# Side-chain replacements in a minibinder against a Rhodoblastus isomerase

Target, 5-carboxymethyl-2-hydroxymuconate isomerase from Rhodoblastus: MVKVLVKFNDRHVNENEIHWLAEKLPTIVAPMFDDPADPEARIFETDVVLQVAEEKPSDSHAHVEIRISAQPSEARKQRAGHIVYALRHGIRLLAHSEGHAPSLHVLDDRRLLMGVEFVEPTLAA

Starting minibinder, 77 residues: MSRKRIVTLIPKVLEQVYGTPGEFSSFLDAAAGSDEVVQEGVDLLVVKIKEESGDDNVDRDVVEELLRMLVQIHMDS

Structure prediction before any mutation:
Amino acid sequence: MVKVLVKFNDRHVNENEIHWLAEKLPTIVAPMFDDPADPEARIFETDVVLQVAEEKPSDSHAHVEIRISAQPSEARKQRAGHIVYALRHGIRLLAHSEGHAPSLHVLDDRRLLMGVEFVEPTLAA
Amino acid sequence: MSRKRIVTLIPKVLEQVYGTPGEFSSFLDAAAGSDEVVQEGVDLLVVKIKEESGDDNVDRDVVEELLRMLVQIHMDS
């Protein structure tokens, strides 16, 4: 399971653009968390749980904040920075090519704040 | 293969082709000044998209268009 939390500042990005983003993120996020050495660990877009938060981004300069949480692995930890970098470009490309989110494709790293965190699973008794 | 599917594969393929953000940024800088660098990048991306998707039917012109958009986004940043 991969969790995605999206926060946005509605003074700069409208709700329709965020809904568009929420529809696209699972499709581009899931492949980034596949383990190529373990076919059983594949992440499908249906394994991505996305929530748009009521809270505004933690940084007042951020227009959009995306926090991705996943179970740790050595490969995922080593790739975390590159996952963020690649997804940021993917988001900008999707926004530019589809034309549904004109505010998103121009966001630099400060305004499109992204991070990956790793959370150990809680054992169910 | 549809344009939509190529676009959705781009983040993973970029990560596979350009091992670090610095490598990708350096490639985009070079591609902005050289059509030859763009064509080399397109060739590599097409290969990786075929590998990732399992589909050999990848429109090279679409990949080129998308890569040129990435270059433009990079230069405008």
């Amino acid at each position: 399971m991969v969790k995605v939390l999206v926060k946005f500042n509605d003074r700069h990005v409208n709700e329709n653009e965020i809904h568009w983003l929420a529809e696209k993120l699972p499709t581009i996020v899931a492949p980034m968390f596949d383990d190529p050495a373990d076919p059983e660990a594949r992440i499908f877009e249906t394994d991505v749980v996305l929530q748009v938060a009521e809270e505004k981004p933690s940084d007042s300069h951020a227009h959009v904040e995306i926090r991705i949480s996943a179970q740790p692995s050595e490969a995922r930890k080593q790739r975390a920075g590159h996952i963020v970098y690649a997804l940021r470009h993917g988001i900008r490309l999707l926004a530019h090519s589809e034309g549904h989110a004109p505010s998103l494709h121009v966001l630099d790293d400060r305004r499109l704040l992204m991070g990956v965190e790793f959370v150990e699973p809680t054992l169910a008794a | 293969m549809s344009r939509k599917r190529i676009v959705t594969l781009i983040p993973k393929v970029l990560e596979q082709v350009y091992g670090t953000p610095g490598e990708f940024s350096s490639f985009l800088d070079a591609a902005a000044g050289s059509d030859e660098v763009v064509q080399e990048g397109v060739d590599l991306l097409v290969v990786k998209i075929k590998e990732e998707s399992g589909d050999d039917n990848v429109d090279r012109d679409v990949v080129e268009e998308l890569l040129r958009m990435l270059v433009q986004i990079h230069m405008d940043s």

The target site is mostly helical, spanning Lys24 to Met32 and Arg79 to Glu98, with Asp34 and Arg42 on loops. The binder faces it mainly with helices 1, 2 and 4. All structures and binding effects here are model predictions, so experiments might show otherwise.

Each variant is built from and compared with the incumbent, the best design so far. Replaced residues always belong to the binder.

## Arg3→Lys, Pro21→Lys, Leu70→Ile

Arg3 grazes target Ser97, Pro21 rests on target Tyr85, and Leu70 meets target His89 and Leu93. Predicted binding is reduced. The variant cannot be placed reliably, so contacts offer no explanation.

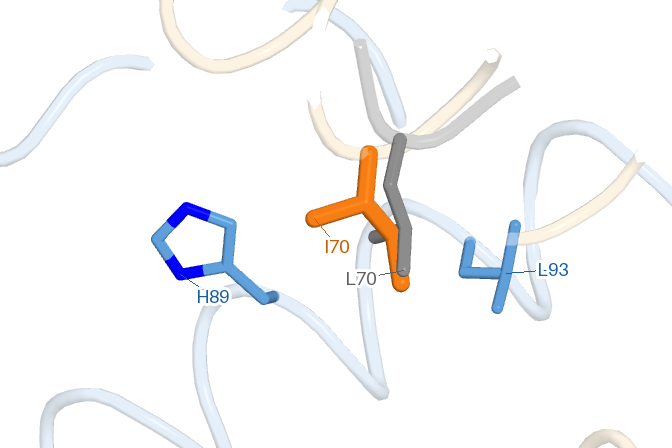
Leu70→Ile beside target His89 and Leu93, with the old side chain gray, the new one orange and target residues blue. The close-ups each come from a single predicted structure, whose polar contacts are dashed; the discussion ignores those that don't recur across predictions.

## Pro11→Ile, Leu70→Phe

Pro11, in helix 1, touches target Ala86 and Leu87; Leu70, in helix 4, touches target His89 and Leu93. Predicted binding is essentially unchanged, and the starting design stays. Ile11 reaches target Ile28, Ala86 and Gly90, while Phe70 keeps leucine's partners. Losses elsewhere, including binder Lys12's hydrogen bond to target Pro31, may offset any benefit.

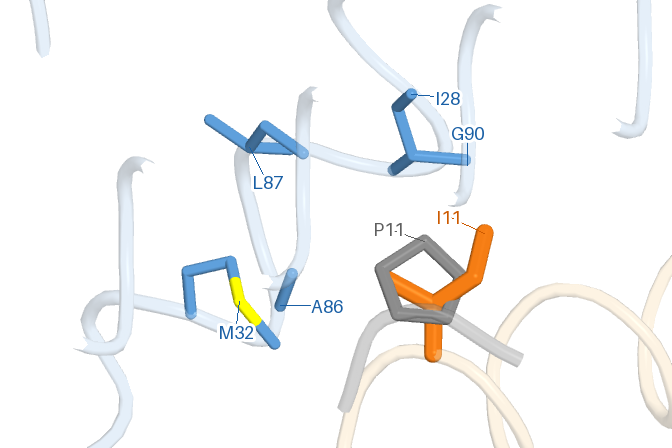
Pro11→Ile among target Ile28, Ala86, Leu87 and Gly90.

## Thr8→Trp, Leu14→Phe, Ser77→Tyr

Thr8 lies against target Thr27, while Leu14 and the terminal Ser77 skim target His89 and Arg92, respectively. The result is a predicted loss. No dependable binding geometry emerges; the larger aromatic side chains may be hard to accommodate.

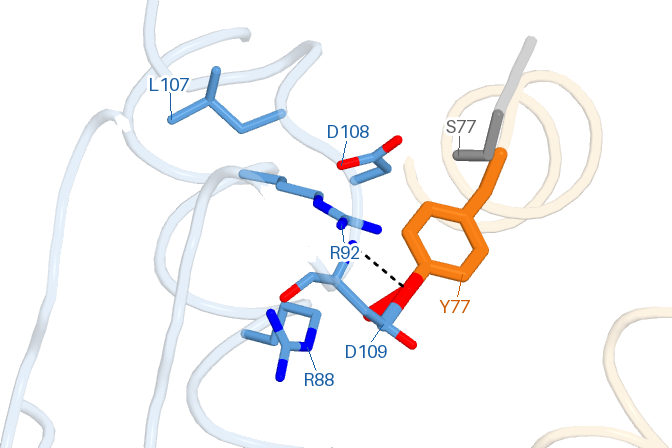
Ser77→Tyr near target Arg88, Arg92 and Leu107.

## Pro11→Met, Glu15→Phe

Pro11 contacts target Ala86 and Leu87. One helical turn along, Glu15 touches target Met32 and His82 and forms a salt bridge with Arg79. The modelled interface improves greatly, and this variant becomes the incumbent.

Met11 lies against target His89 and Gly90, and Phe15 settles among target Met32, His82, Ile83 and Ala86, with a backbone hydrogen bond to His82. This largely nonpolar patch probably suits a ring better than a carboxylate, which is costly to remove from water. Methionine is also a better helix former than proline, so either replacement may contribute.

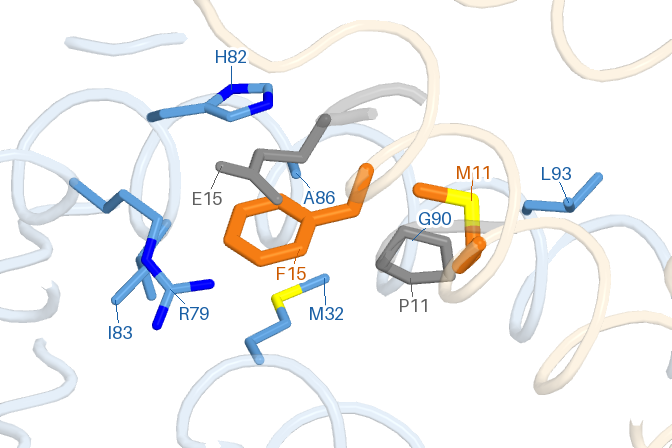
Glu15→Phe and Pro11→Met with target Met32, His82, Ile83, Ala86 and Gly90.

## Tyr18→Trp, Ser77→Lys

The backbone of loop residue Tyr18 hydrogen-bonds to target His82, and Ser77 bonds to target Arg92. A large predicted loss follows. Trp18 makes no lasting contact, Lys77 brings positive charge near Arg92, and binder Phe15 loses target Met32 and Ala86. Repulsion and a disturbed loop are both plausible causes.

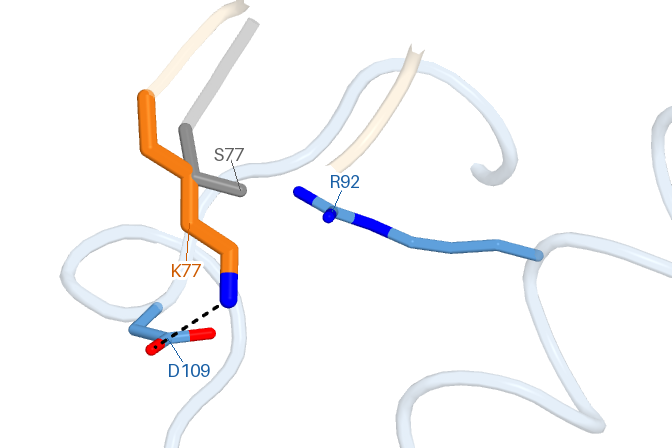
Ser77→Lys near target Arg92 and Asp109, with the old binder overlaid on the new pose.

## Ser25→Ile, His74→Met, Ser77→Tyr

Ser25 touches target Tyr85; His74 and Ser77 hydrogen-bond to target His89 and Arg92, respectively. The modelled interface deteriorates sharply. Ile25 retains its partner, Met74 only brushes His89, and Tyr77 leans on target Arg92 and Leu107. Nonpolar contact apparently fails to repay the lost hydrogen bonds.

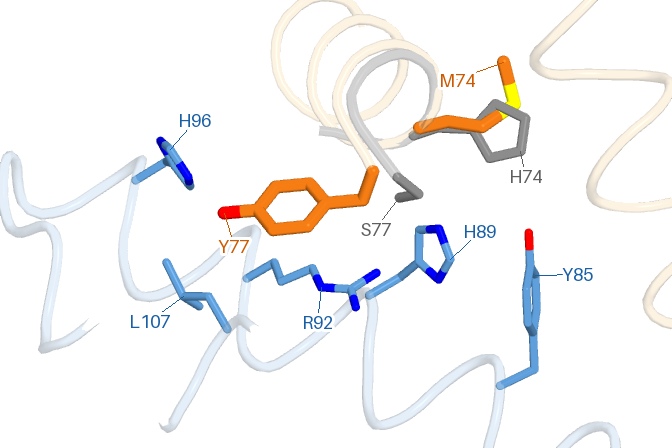
Ser77→Tyr and His74→Met with target His89, Arg92 and Leu107.

## Lys4→Glu, Thr8→Ile, Asp29→Ser

Lys4 sits against target Thr27 and the like-charged Lys24. Thr8 only grazes target Thr27 and Ile28, and Asp29 has no stable partner. Predicted binding is improved, and all three replacements enter the incumbent.

Glu4 forms a salt bridge with target Lys24, although the acidic Glu98 is also close. Ile8 fits against target Thr27, Ile28 and Leu94, while Ser29 stays unengaged. Charge pairing and fuller hydrophobic contact probably help, but their shares cannot be separated.

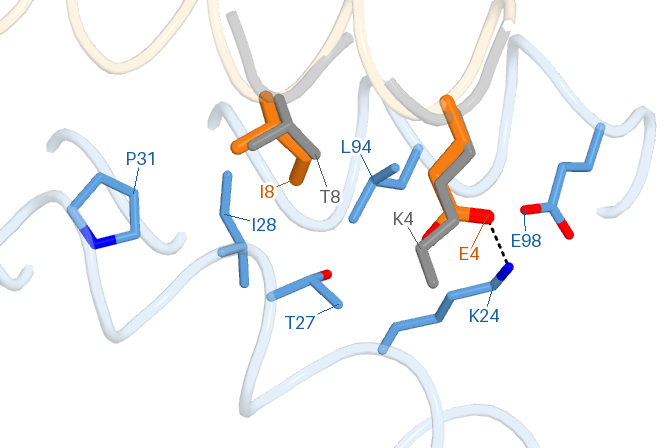
Lys4→Glu and Thr8→Ile with target Lys24, Thr27, Ile28, Leu94 and Glu98.

## Arg3→Lys, Glu4→Leu, Phe15→Tyr

Arg3 hydrogen-bonds to the backbone of target Ser97, Glu4 pairs with target Lys24, and Phe15 fills the patch around target Met32 and Ile83. Predicted binding is greatly reduced. Tyr15 adds hydrogen bonds to target Met32 and Arg79, but the Ser97 bond and Lys24 salt bridge disappear, which may outweigh them.

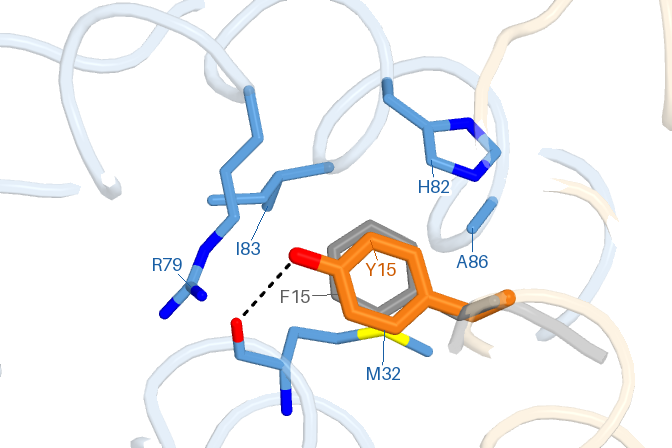
Phe15→Tyr among target Met32, Arg79, His82 and Ile83.

## Pro21→Arg, Gly41→Ala, Val71→Ile

Pro21, in helix 2, contacts target His82 and Tyr85; Gly41 and Val71 have no regular target partners. The modelled interface is about as good as before, so the incumbent stays. Arg21 keeps proline's partners and the other two remain unengaged, which may explain the tolerance.

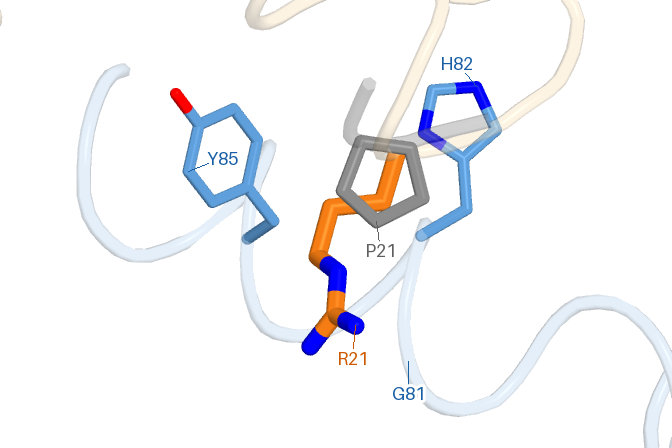
Pro21→Arg beside target Gly81, His82 and Tyr85.

## Glu4→Asp, Thr20→Ile, Met69→Phe

Glu4 pairs with target Lys24, Thr20 skims target His82, and Met69 spans target Leu93, His96 and Ser97. There is a large predicted loss. Asp4 preserves the salt bridge, but Ile20 is unengaged, Phe69 misses Ser97, and binder Lys12 loses its bridge to target Asp34. The shorter acid or the rigid ring may shift the fit.

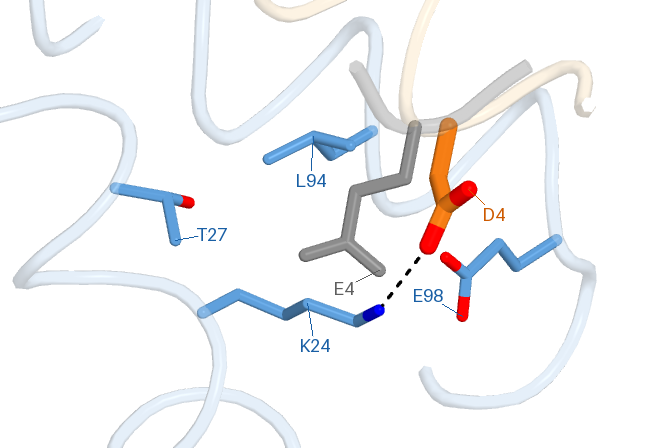
Glu4→Asp with target Lys24, Thr27 and Glu98.

## Phe15→Gln, Tyr18→Gln, Thr20→Met

Phe15 occupies its patch, while Tyr18's backbone bonds to target His82 and Thr20 brushes that residue. The modelled interface deteriorates markedly. Gln15 hydrogen-bonds to target Arg79 but loses Ile83, and neither new loop residue holds a contact. Poorer nonpolar coverage is a likely contributor.

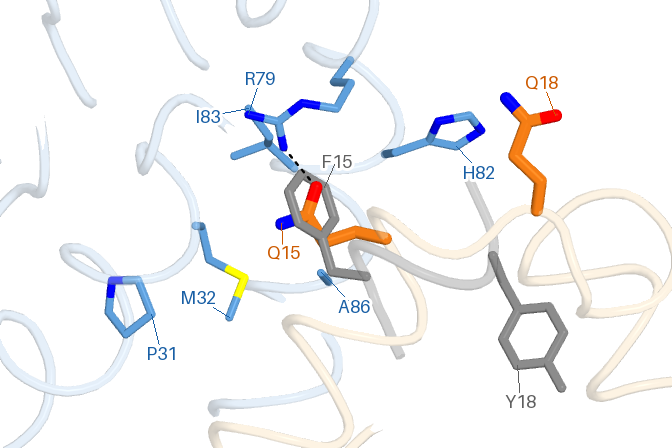
Phe15→Gln and Tyr18→Gln with target Met32, Arg79, His82 and Ile83.

## Arg3→Tyr, Lys12→Val, Glu52→Tyr

Arg3 bonds to target Ser97, Lys12 touches target Pro31 and pairs with Asp34, and Glu52, in helix 3, pairs with target Arg42. Predicted binding is much reduced. The complex is too uncertain to read, though removing the charged partners of the target's loops may matter.

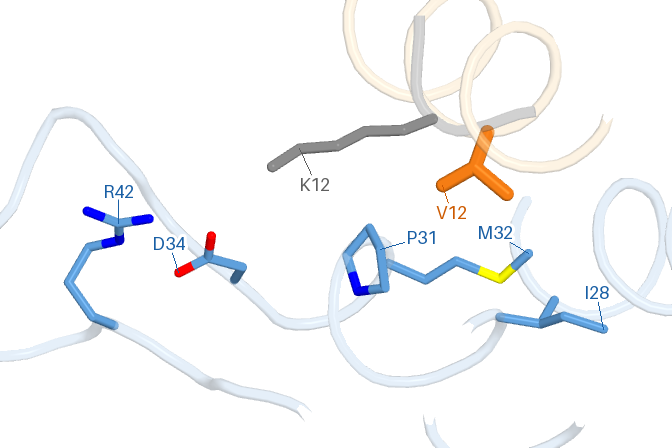
Lys12→Val near target Pro31, Asp34 and Arg42.

## Val7→Tyr, Phe15→Tyr, Pro21→Leu

Val7 meets target Leu93 and Leu94, Phe15 lies between target Met32 and Ala86, and Pro21 meets target His82 and Tyr85. The predicted loss is large. Tyr7 trades Leu93 for a hydrogen bond to target Glu98, Tyr15 bonds to target Met32 and Arg79 but loses Ala86, and Leu21 keeps proline's partners. The new polar bonds seem a poor exchange for close packing.

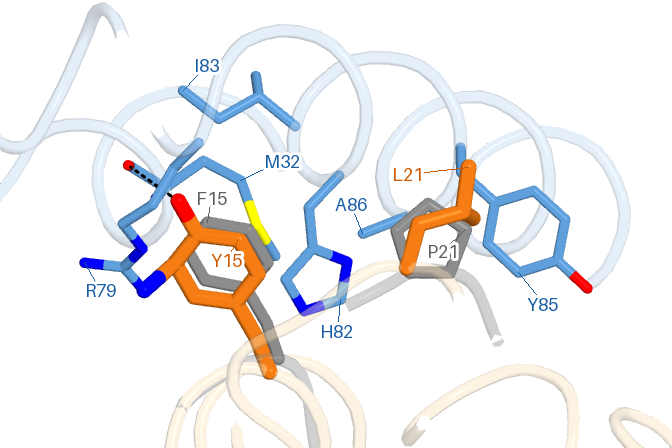
Phe15→Tyr and Pro21→Leu with target Met32, Arg79, His82 and Tyr85.

## Phe24→Tyr, Ile73→Met

Phe24 rests on target His82 and Tyr85, and Ile73 on target Arg92, Leu93 and His96. The modelled interface deteriorates. Both positions keep their partners, and Tyr24 adds a hydrogen bond to target His89. The cost may be indirect, since binder Ile8 loses target Ile28 and binder Phe15 loses target Ala86.

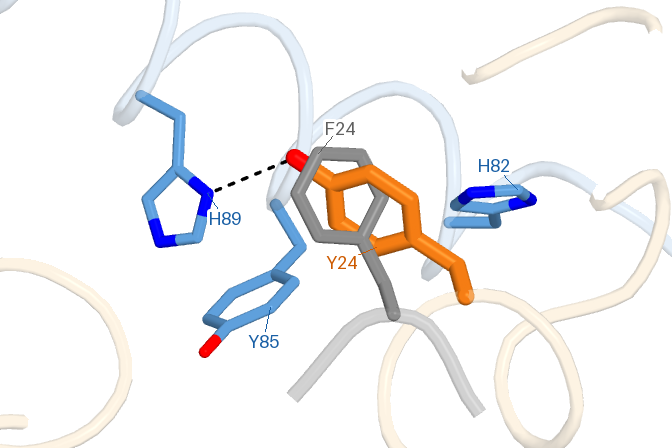
Phe24→Tyr beside target His82, Tyr85 and His89.

## Ile8→Thr, Phe15→Glu, Met69→Arg

Ile8 contacts target Thr27, Ile28 and Leu94, Phe15 covers the patch around target Ile83, and Met69 lies along target Leu93, His96 and Ser97. Predicted binding is sharply reduced. Thr8 touches only target Pro31, Glu15 pairs with target Arg79 but loses Ile83, and Arg69 adds hydrogen bonding to His96. Lost hydrophobic contact probably outweighs these polar additions.

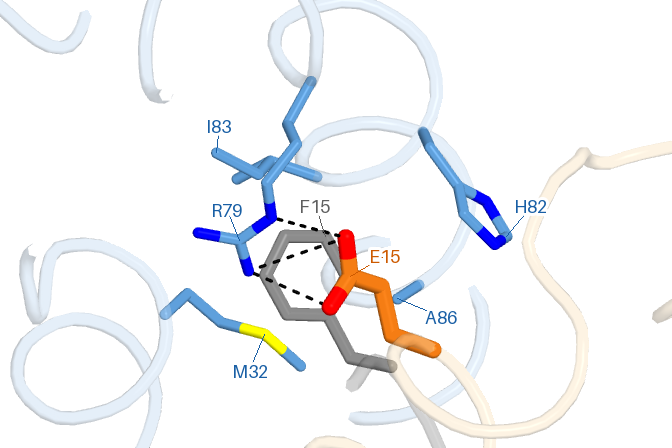
Phe15→Glu among target Met32, Arg79, His82 and Ile83.

## Arg3→Val, Phe15→Tyr, Gly19→Tyr

Arg3 bonds to target Ser97, Phe15 sits in its patch with a backbone bond to target His82, and Gly19 grazes that histidine. This variant gives a predicted loss. Tyr15 hydrogen-bonds to target Met32 and Arg79, and Tyr19 to target Gln78 and Arg79. Positions 3 and 15 give up their former bonds, however, and burying a hydroxyl may carry its own cost.

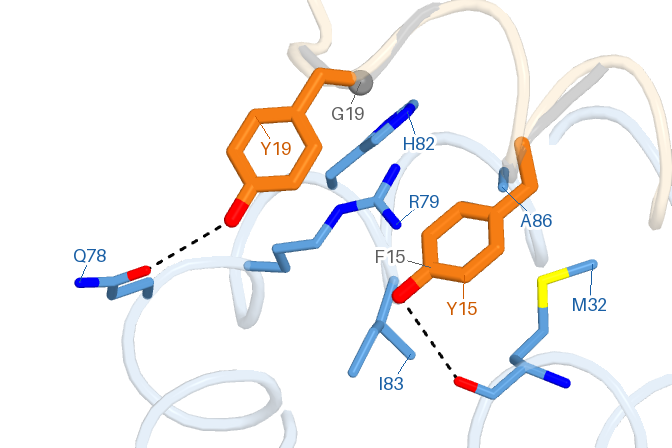
Phe15→Tyr and Gly19→Tyr with target Met32, Gln78, Arg79 and His82.

## The final design and what the target wants

The best design carries Lys4→Glu, Thr8→Ile, Pro11→Met, Glu15→Phe and Asp29→Ser, giving a large predicted gain over the start and a confidently modelled interface.

Final sequence: MSRERIVILIMKVLFQVYGTPGEFSSFLSAAAGSDEVVQEGVDLLVVKIKEESGDDNVDRDVVEELLRMLVQIHMDS

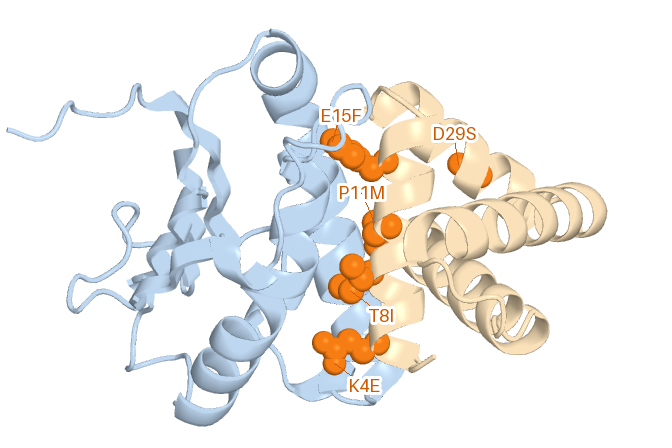
The final complex, with the target pale blue, the binder pale orange and side chains that differ from the start as orange spheres.

The predictions favor a hydrophobic stripe along binder helix 1: aliphatic Val7 and Ile8 against target Leu94, flexible Met11 over target Gly90, and aromatic Phe15 beside target Met32 and Ile83. Complementary charges flank it, with binder Glu4, Lys12 and Glu52 facing target Lys24, Asp34 and Arg42, while binder Arg3 bonds to target Ser97. Binder Pro21, Phe24, Met69, Leu70 and Ile73 add nonpolar cover from target His82 to Ser97, although position 21 also appears to accept arginine.

Because replacements always come in groups, rules for single positions remain inferences. With that caution, the predictions favor avoiding tyrosine, glutamine or glutamate at position 15, positive charge beside target Lys24 or Arg92, and extra hydrogen bonds that come at the expense of helix 1 packing.